Side-chain swaps in a minibinder against a DUF3365 protein

The target is a DUF3365 domain-containing protein from Gammaproteobacteria.

Target sequence: MKFISSHASLLCALTLLPLQLSADVAVPDKELKEARSLIKSFGGDLKAALKPAMKSGGPVNAIEVCNLQAGPIAETISSQSDWKVARTSLKVRNADNTPDNWELKTLLQFEQRKAAGEDIKKMDHAEVVTQEGQTLYRYMKAIPTADLCVKCHGSQLDNAVAAKLKEHYPYDQAVGYNVGDIRGAFTLTKIVE

Starting binder: NEEAADMEFYEFMSDTLFIFVDEYEDHRHHHHHDDDDDDDDDDDDDEEEEEEMKKDLEDFQEIMEEFMEFMREREERKRKQQQ

Here is the predicted structure of the unmutated complex.
């Protein structure tokens, strides 16, 4: 019994079956730039609300403005684009931040990437996802816990200032995060037709 | 509840600060990469823009410090009322 004839065609067919990643599998660069720009707009709009609130009425007024305005700001940005802009985390305090299955998987992958030494400040993920018959662009950007730019400038805000901040920030541990932890992520979703 | 509102505010402030840190580092990244040519066309405008970003970072750091002091005082007040 001889099975040897013409198996070259079989090998060619197997090489044509590899899961080719077509252009439809990757989120286009234009869309990623828009997603990142929307995150920047969210920060800018929140800044524009918080600075005058802090100046006029201090922390109590700033808390009230944040509680009243953060949701409307996110909704306004979402309504002005085809993206829905939100936040999510593994340690949910606000039920609105509860991750869906894809977000949960992505957050866990972020934890693995962090454990492998990846810089959280540059950590993101984008994916083309099929969900309930729809094609979605999904983008997540990790949010580090209280990672201030002081270290980036080689500031001589030395051990005395760092110790004072640590003494005054027992609430970082009370909120369940330490500096260098992933607090959560910005999560953006766009339905593709 | 008051504690949930305080924690949500802390998270928004921390997230907002991160946005400005990320924006600032992205600005420095463009400066570092020598975009089109090696001319210094990014000197005056980029330096002024960088200074504004640093000021925004300092402003949010100050707000965060004021909030953390407020939280500490409030926790102390609650502890004294519980006797």
């Amino acid at each position: 019994m001889k099975f040897i004839s013409s198996h070259a065609s079989l090998l060619c067919a197997l090489t044509l079956l590899p899961l080719q990643l077509s252009a439809d599998v990757a989120v286009p660069d234009k869309e990623l730039k828009e997603a990142r720009s929307l995150i920047k707009s969210f920060g800018g709009d929140l800044k524009a609300a918080l600075k005058p609130a802090m100046k006029s009425g201090g922390p109590v007024n700033a808390i009230e403005v944040c509680n009243l305005q953060a949701g409307p700001i996110a909704e306004t940005i979402s309504s002005q684009s085809d993206w829905k802009v939100a936040r999510t985390s593994l340690k949910v305090r606000n039920a609105d931040n509860t991750p869906d299955n894809w977000e949960l998987k992505t957050l866990l992958q972020f934890e693995q990437r962090k454990a492998a030494g990846e810089d959280i400040k540059k950590m993101d993920h984008a994916e083309v996802v099929t969900q309930e018959g729809q094609t979605l662009y999904r983008y997540m950007k990790a949010i580090p816990t209280a990672d201030l730019c002081v270290k980036c400038h080689g500031s001589q805000l030395d051990n005395a200032v760092a110790a004072k901040l640590k003494e005054h920030y027992p609430y970082d541990q009370a909120v369940g995060y330490n500096v260098g932890d992933i607090r959560g992520a910005f999560t953006l979703t766009k339905i593709v037709e | 509840n008051e504690e949930a509102a305080d924690m949500e505010f802390y998270e928004f402030m921390s997230d907002t600060l991160f946005i400005f840190v990320d924006e600032y580092e992205d600005h420095r990244h463009h400066h570092h990469h020598d975009d089109d040519d090696d001319d210094d066309d990014d000197d005056d405008d980029d330096e002024e823009e960088e200074e504004e970003m640093k000021k925004d970072l300092e402003d949010f750091q100050e707000i965060m410090e004021e909030f953390m002091e407020f939280m500490r005082e409030r926790e102390e007040r609650k502890r004294k009322q519980q006797q």

All structures and binding outcomes here come from computation, not measurement.

1. The first candidate applies E11R/D22E/L57E to the starting binder, the initial template. E11 forms salt bridges with target R93 and R183, D22 pairs with target K141, and L57 grazes target C149. Computed binding goes down, so the template stays. The candidate cannot be placed reliably, possibly because R11 brings positive charge up against the target's arginines.

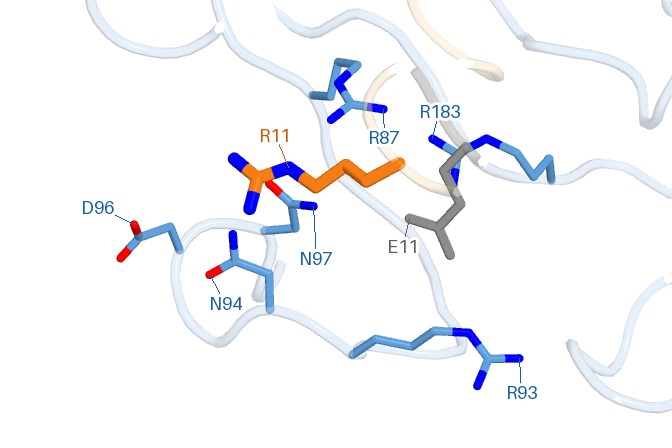
E11R overlaid on the template's pose, with the old side chain gray, the new one orange, and target R87, R93 and R183 blue. In every panel, a dashed line is a polar contact in that particular model; a bond that most other predictions lack is treated as absent in the text.

2. Next is Y10W/D15N/F18M/F20A, all in helix 1. Y10 touches target V175, D15 bridges target R87 and R183, F18 rests on target K121, K141, I143 and P144, and F20 covers target G43 and K47. This is a poorer predicted binder, with no dependable pose. Losing an acid and two aromatic rings probably costs both charge pairing and packing.

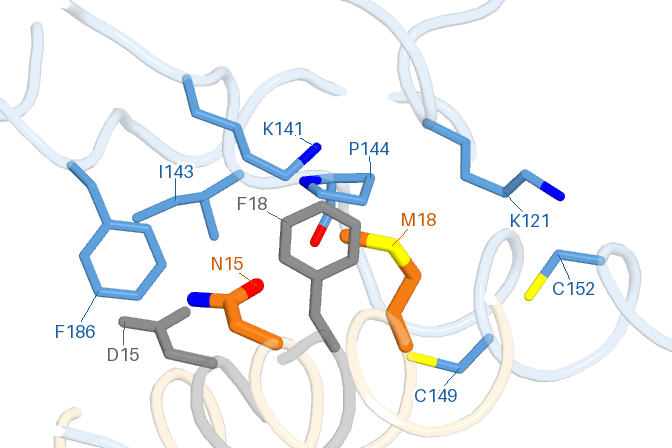
F18M and D15N, with target K121, K141, I143 and P144.

3. I19V/E75M alters I19, which contacts target I39, G43 and F186, and E75 in helix 2, which lies against target Y171. Computed binding is about unchanged, and the template is kept. V19 still reaches target I39 and F186, while M75 brushes target Y169. A smaller branched hydrophobe appears tolerable at position 19.

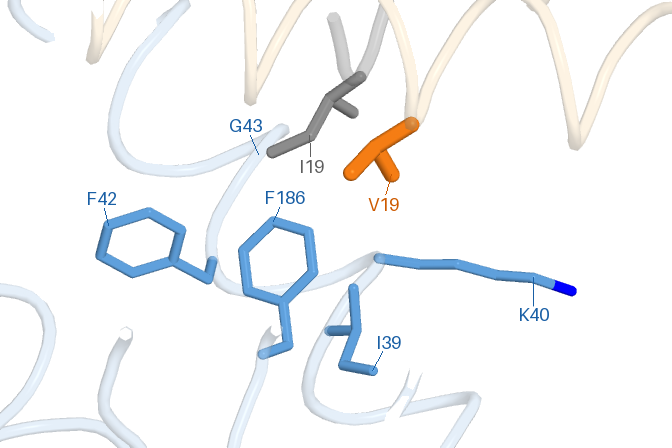
I19V beside target I39, G43 and F186.

4. I19D/M71N changes the same isoleucine, along with M71, which has no stable target partner. The modelled interaction gets weaker. No clear binding mode emerges, plausibly because aspartate is costly to bury against the nonpolar target I39 and F186.

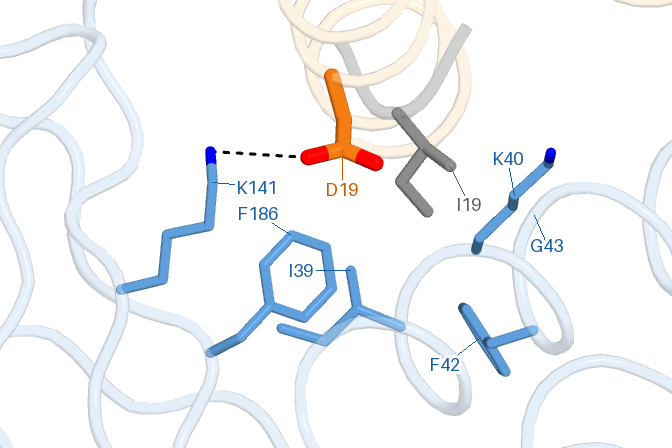
I19D with target I39, F42 and F186.

5. In F9D/Y10L/L57F/D59E, the outgoing F9 sits on target A62, I63 and C66, and Y10 on target V175. L57 skims target C149, and D59 pairs with target K51. The candidate is predicted to bind more weakly, and its placement is uncertain. A charge on the hydrophobic patch under F9 is a likely cause, though it is not tested alone.

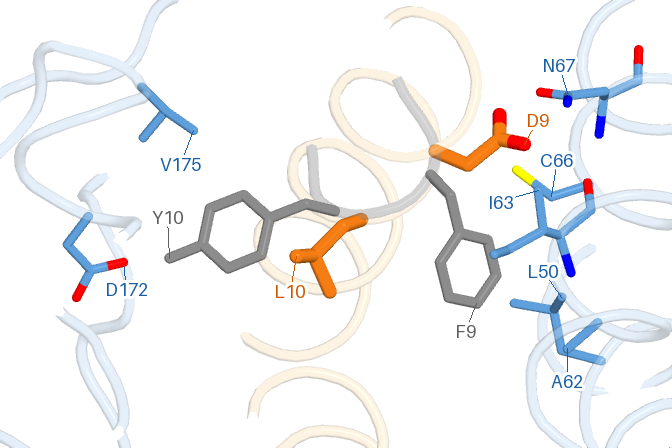
F9D and Y10L overlaid on the template's pose, with target A62, I63, C66 and V175.

6. E11Y/L17W/D56L/F70Y replaces two salt-bridging acids, E11 at target R93 and R183 and D56 at target K47. It also changes L17, on target L148, and F70, on target P59, V60 and I63. Computed binding falls. With no trustworthy pose, the lost charge pairs and added bulk both remain possible reasons.

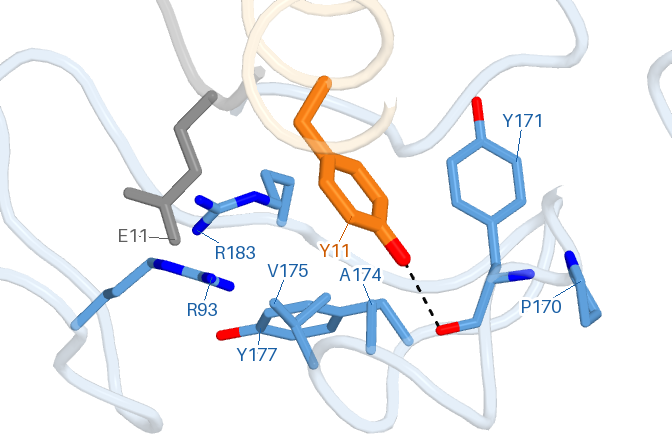
E11Y with target R93, V175 and R183.

7. R74K/E75M lies late in helix 2, where R74 has no lasting target contact and E75 meets target Y171. This candidate is predicted to bind more tightly and becomes the template. K74 remains unengaged and M75 only grazes target H168, so the contacts do not explain the gain. E75M brought no net benefit alongside I19V.

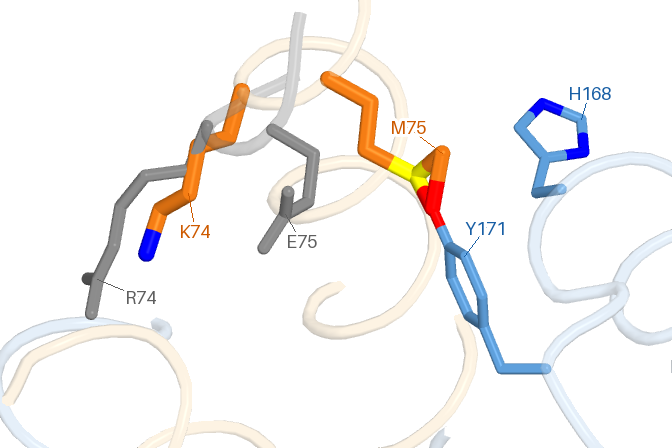
E75M and R74K, with target H168 and Y171.

8. The swaps are A5L/F12V/E23D/R72E. In the template, A5 lightly touches target I63 and N67, and F12 presses against target L46, C66, A70 and R87. E23 has no persistent partner, and R72 skims target H168. The modelled interaction gets much stronger, and all four swaps carry forward. L5 lies against target N67 and makes a backbone hydrogen bond to it, V12 keeps target C66, D23 forms a salt bridge with target K40, and E72 is free. F18 also gains target L148, and F70 target I63. The smaller V12 may let helix 1 seat better, but the new polar contacts could matter as much.

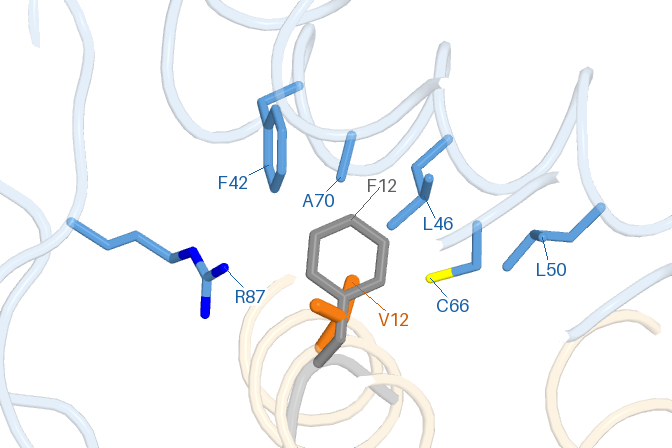
F12V among target L46, C66, A70 and R87.

9. E11K/V12R/F20L changes E11, now paired with target R87, R93 and R183, V12 on target C66, and F20 on target G43 and K47. Computed binding drops sharply, and the binder finds no convincing position. Two new positive side chains near the target's arginines suggest repulsion.

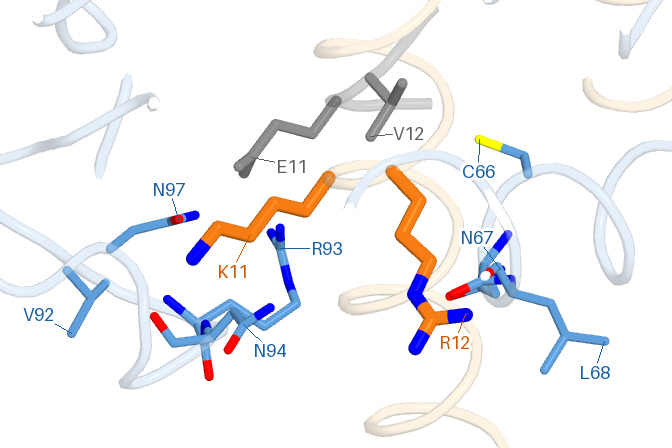
E11K and V12R overlaid on the template's pose, with target C66, N67 and R93.

10. F9I/L17I replaces F9, nestled among target L50, A62, I63 and C66, and L17, against target L148 and V150. The result is a far poorer predicted binder. I9 touches target I63, C66 and N67, I17 keeps only target L148, and L5 loses its hydrogen bond. New contacts from E3 to target Y171 and F60 to target L50 do not compensate. Both swaps stay hydrophobic, so shape and reach probably matter.

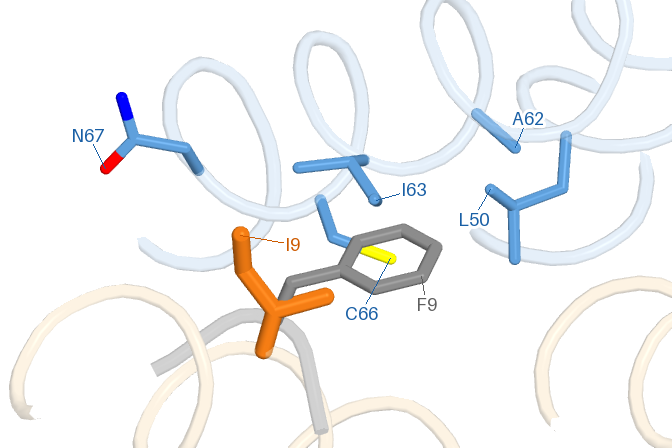
F9I with target L50, A62, I63, C66 and N67.

11. With I19L/K54N/D56Y/E72D, the contacts at stake are I19 on target I39 and F186, K54 faintly on target H153, and the salt bridge from D56 to target K47. E72 has none. The candidate is predicted to bind much more weakly. L19 loses target F186, N54 is unengaged, and Y56 leans on target K47 without pairing charges. D72 gains a bridge to target K164 and T16 reaches target F42, but F18 loses target K121 and L148, and D22 its bridge to target K141. Leucine's different branching may unsettle this stretch of helix 1.

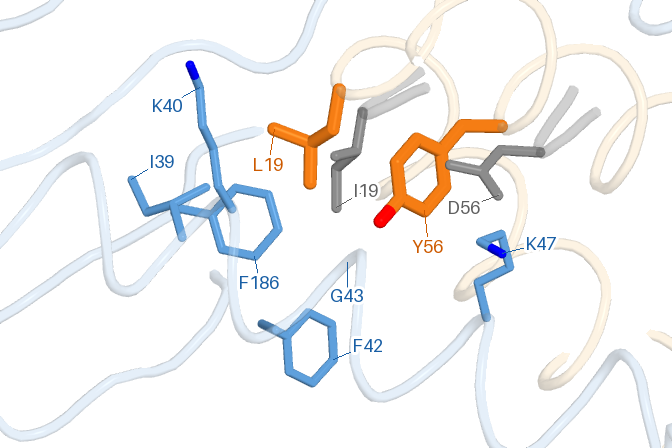
I19L and D56Y, with target I39, K47 and F186.

12. T16P/F70Y affects T16, against target G43 and L46, and F70, against target P59, V60 and I63. The modelled interaction becomes far weaker, leaving no reliable pose. Proline probably disrupts helix 1, and tyrosine's hydroxyl may suit the nonpolar patch poorly.

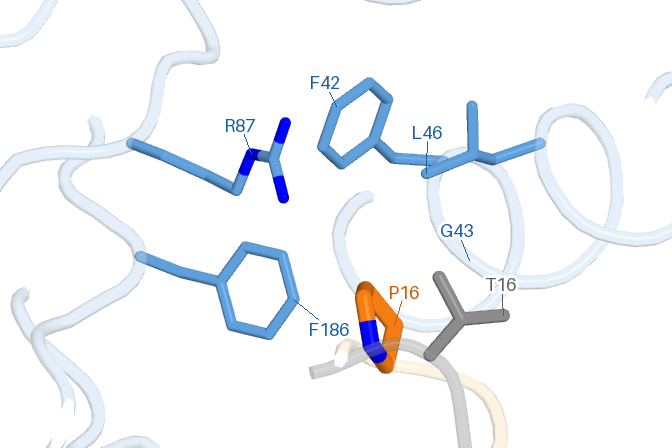
T16P near target F42, G43 and L46.

13. M7Q/V21E exchanges M7, which touches target R93, and V21, which has no regular partner. Predicted binding holds roughly level, and neither swap is kept. Q7 retains target R93 and hydrogen-bonds to the backbone of target Y169, while E21 pairs with target K151. Y10 and S14 pick up target L148 as F18 loses it, and M13 reaches target L50. The new polar contacts may only repay the cost of displacing water.

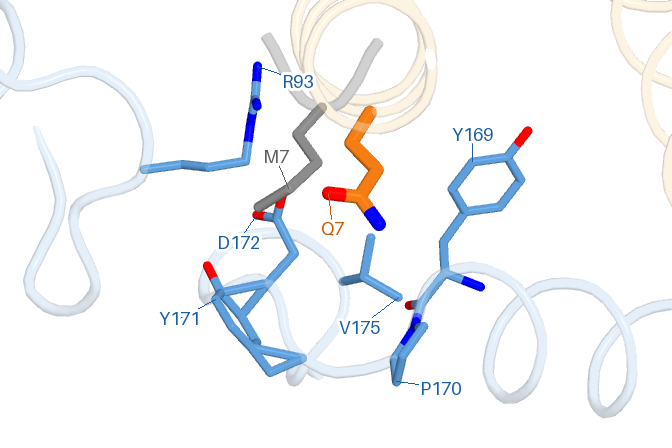
M7Q with target R93, Y169 and D172.

14. V12E/I19V/F20H/E66I involves V12 on target C66, I19 on target I39 and F186, F20 on target G43 and K47, and E66 on target M54. Computed binding goes down steeply, and the arrangement is unresolved. Since I19V seemed tolerated earlier, the polar replacements at positions 12 and 20 are likelier causes.

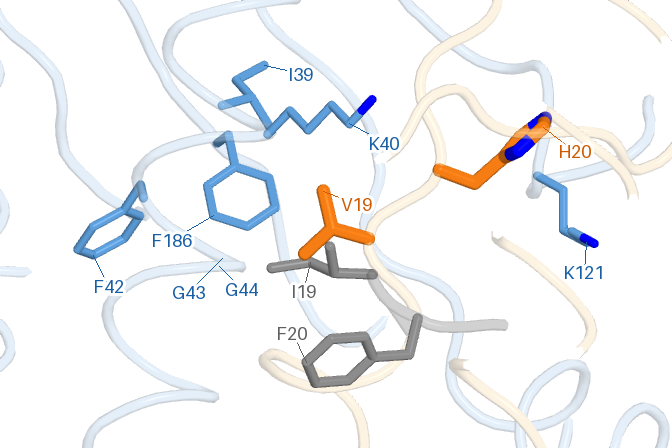
I19V and F20H, with target I39, G43 and F186.

15. Before L17W/F67M/M68Q, L17 contacts target L148 and V150, F67 target I63, and M68 target K164. The candidate is a poorer predicted binder. W17 shifts to target A146, M67 spreads over target M54, P59 and I63, and Q68 meets target C149 and hydrogen-bonds to the backbone of target V150. V12 gains target A70, but F9 loses target L50 and F18 loses target L148. Tryptophan may be too large for the leucine's site.

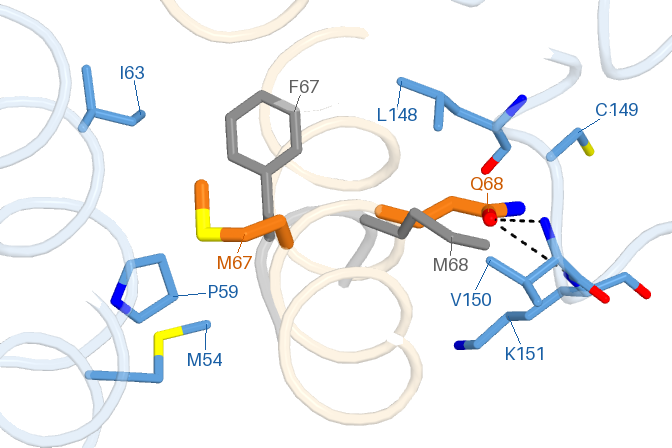
M68Q and F67M, with target M54, I63, C149 and V150.

16. D26E/F60M/E66I changes D26, which just reaches target K122, F60, which lacks a consistent contact, and E66, on target M54. Computed binding goes up, making this the template. E26 is free, M60 lies along target K47, and I66 covers target M54 and P59, although F18 loses target L148. Better nonpolar packing by helix 2 is a reasonable explanation, with no single swap isolated.

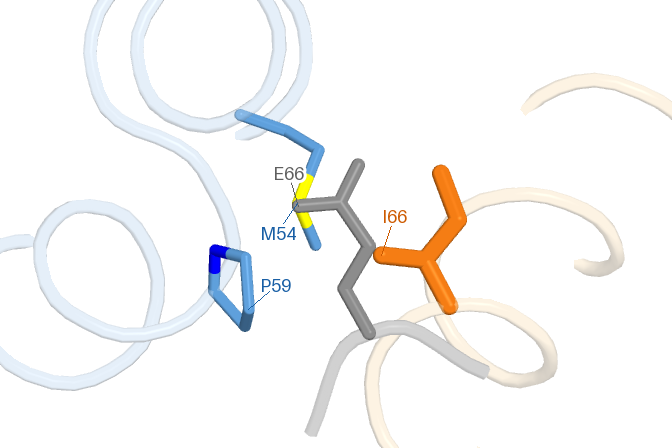
E66I against target M54 and P59.

17. L17P/F70Y/M71I replaces L17 on target L148, F70 on target P59, V60 and I63, and M71, now on target L165 and Y169. The candidate is predicted to bind far more weakly and has no credible pose. Proline again probably distorts helix 1, though the other swaps may contribute.

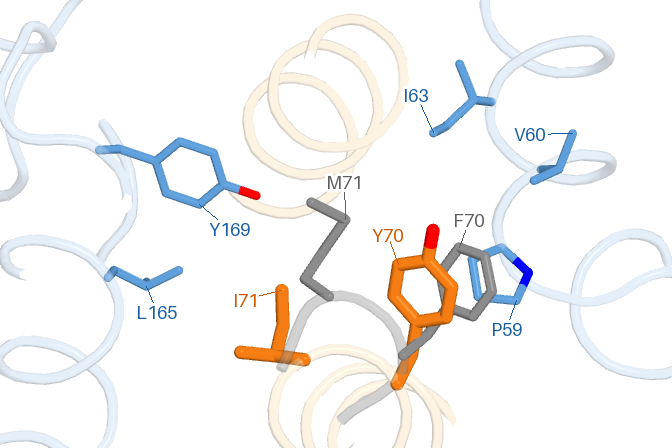
F70Y and M71I, with target P59, V60, I63, L165 and Y169.

The best design is candidate 16, a far better predicted binder than the start, with a confidently modelled interface. It carries A5L/F12V/E23D/D26E/F60M/E66I/R72E/R74K/E75M.

Final binder: NEEALDMEFYEVMSDTLFIFVDDYEEHRHHHHHDDDDDDDDDDDDDEEEEEEMKKDLEDMQEIMEIFMEFMEEKMERKRKQQQ

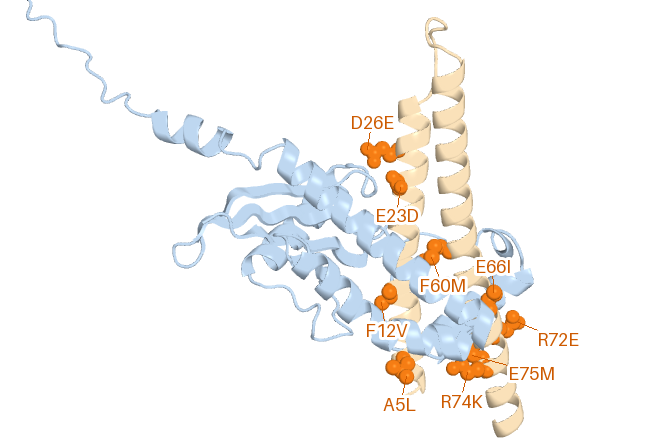
The final complex, with the target pale blue, the binder pale orange, and side chains that differ from the start as orange spheres.

The predictions favor acids facing this target's basic residues. On helix 1, E8, E11 and D15 engage the area around target R87 and R183, while D22 and D23 pair with target K141 and K40. On helix 2, D56 and D59 meet the patch formed by target K47 and K51.

They also favor closely fitted hydrophobes. Helix 1 offers an aromatic F9 to target L50, I63 and C66, a small V12 to target C66, L5 to target N67, and L17 to target L148. Isoleucine or valine at position 19 suits target I39 and F186, flanked by the rings of F18 and F20. Helix 2 covers target M54, P59, V60 and I63 with its own nonpolar I63, I66, F67 and F70.

Because swaps come in groups, the cautions for single positions are inferences. The predictions disfavor removing the acids at binder positions 11, 15 and 56, placing charges at 9, 12 or 19, and putting proline in helix 1. Candidates with tryptophan at 17, tyrosine at 70 or a replacement for F20 also fare worse, and extra contacts alone do not ensure tighter predicted binding.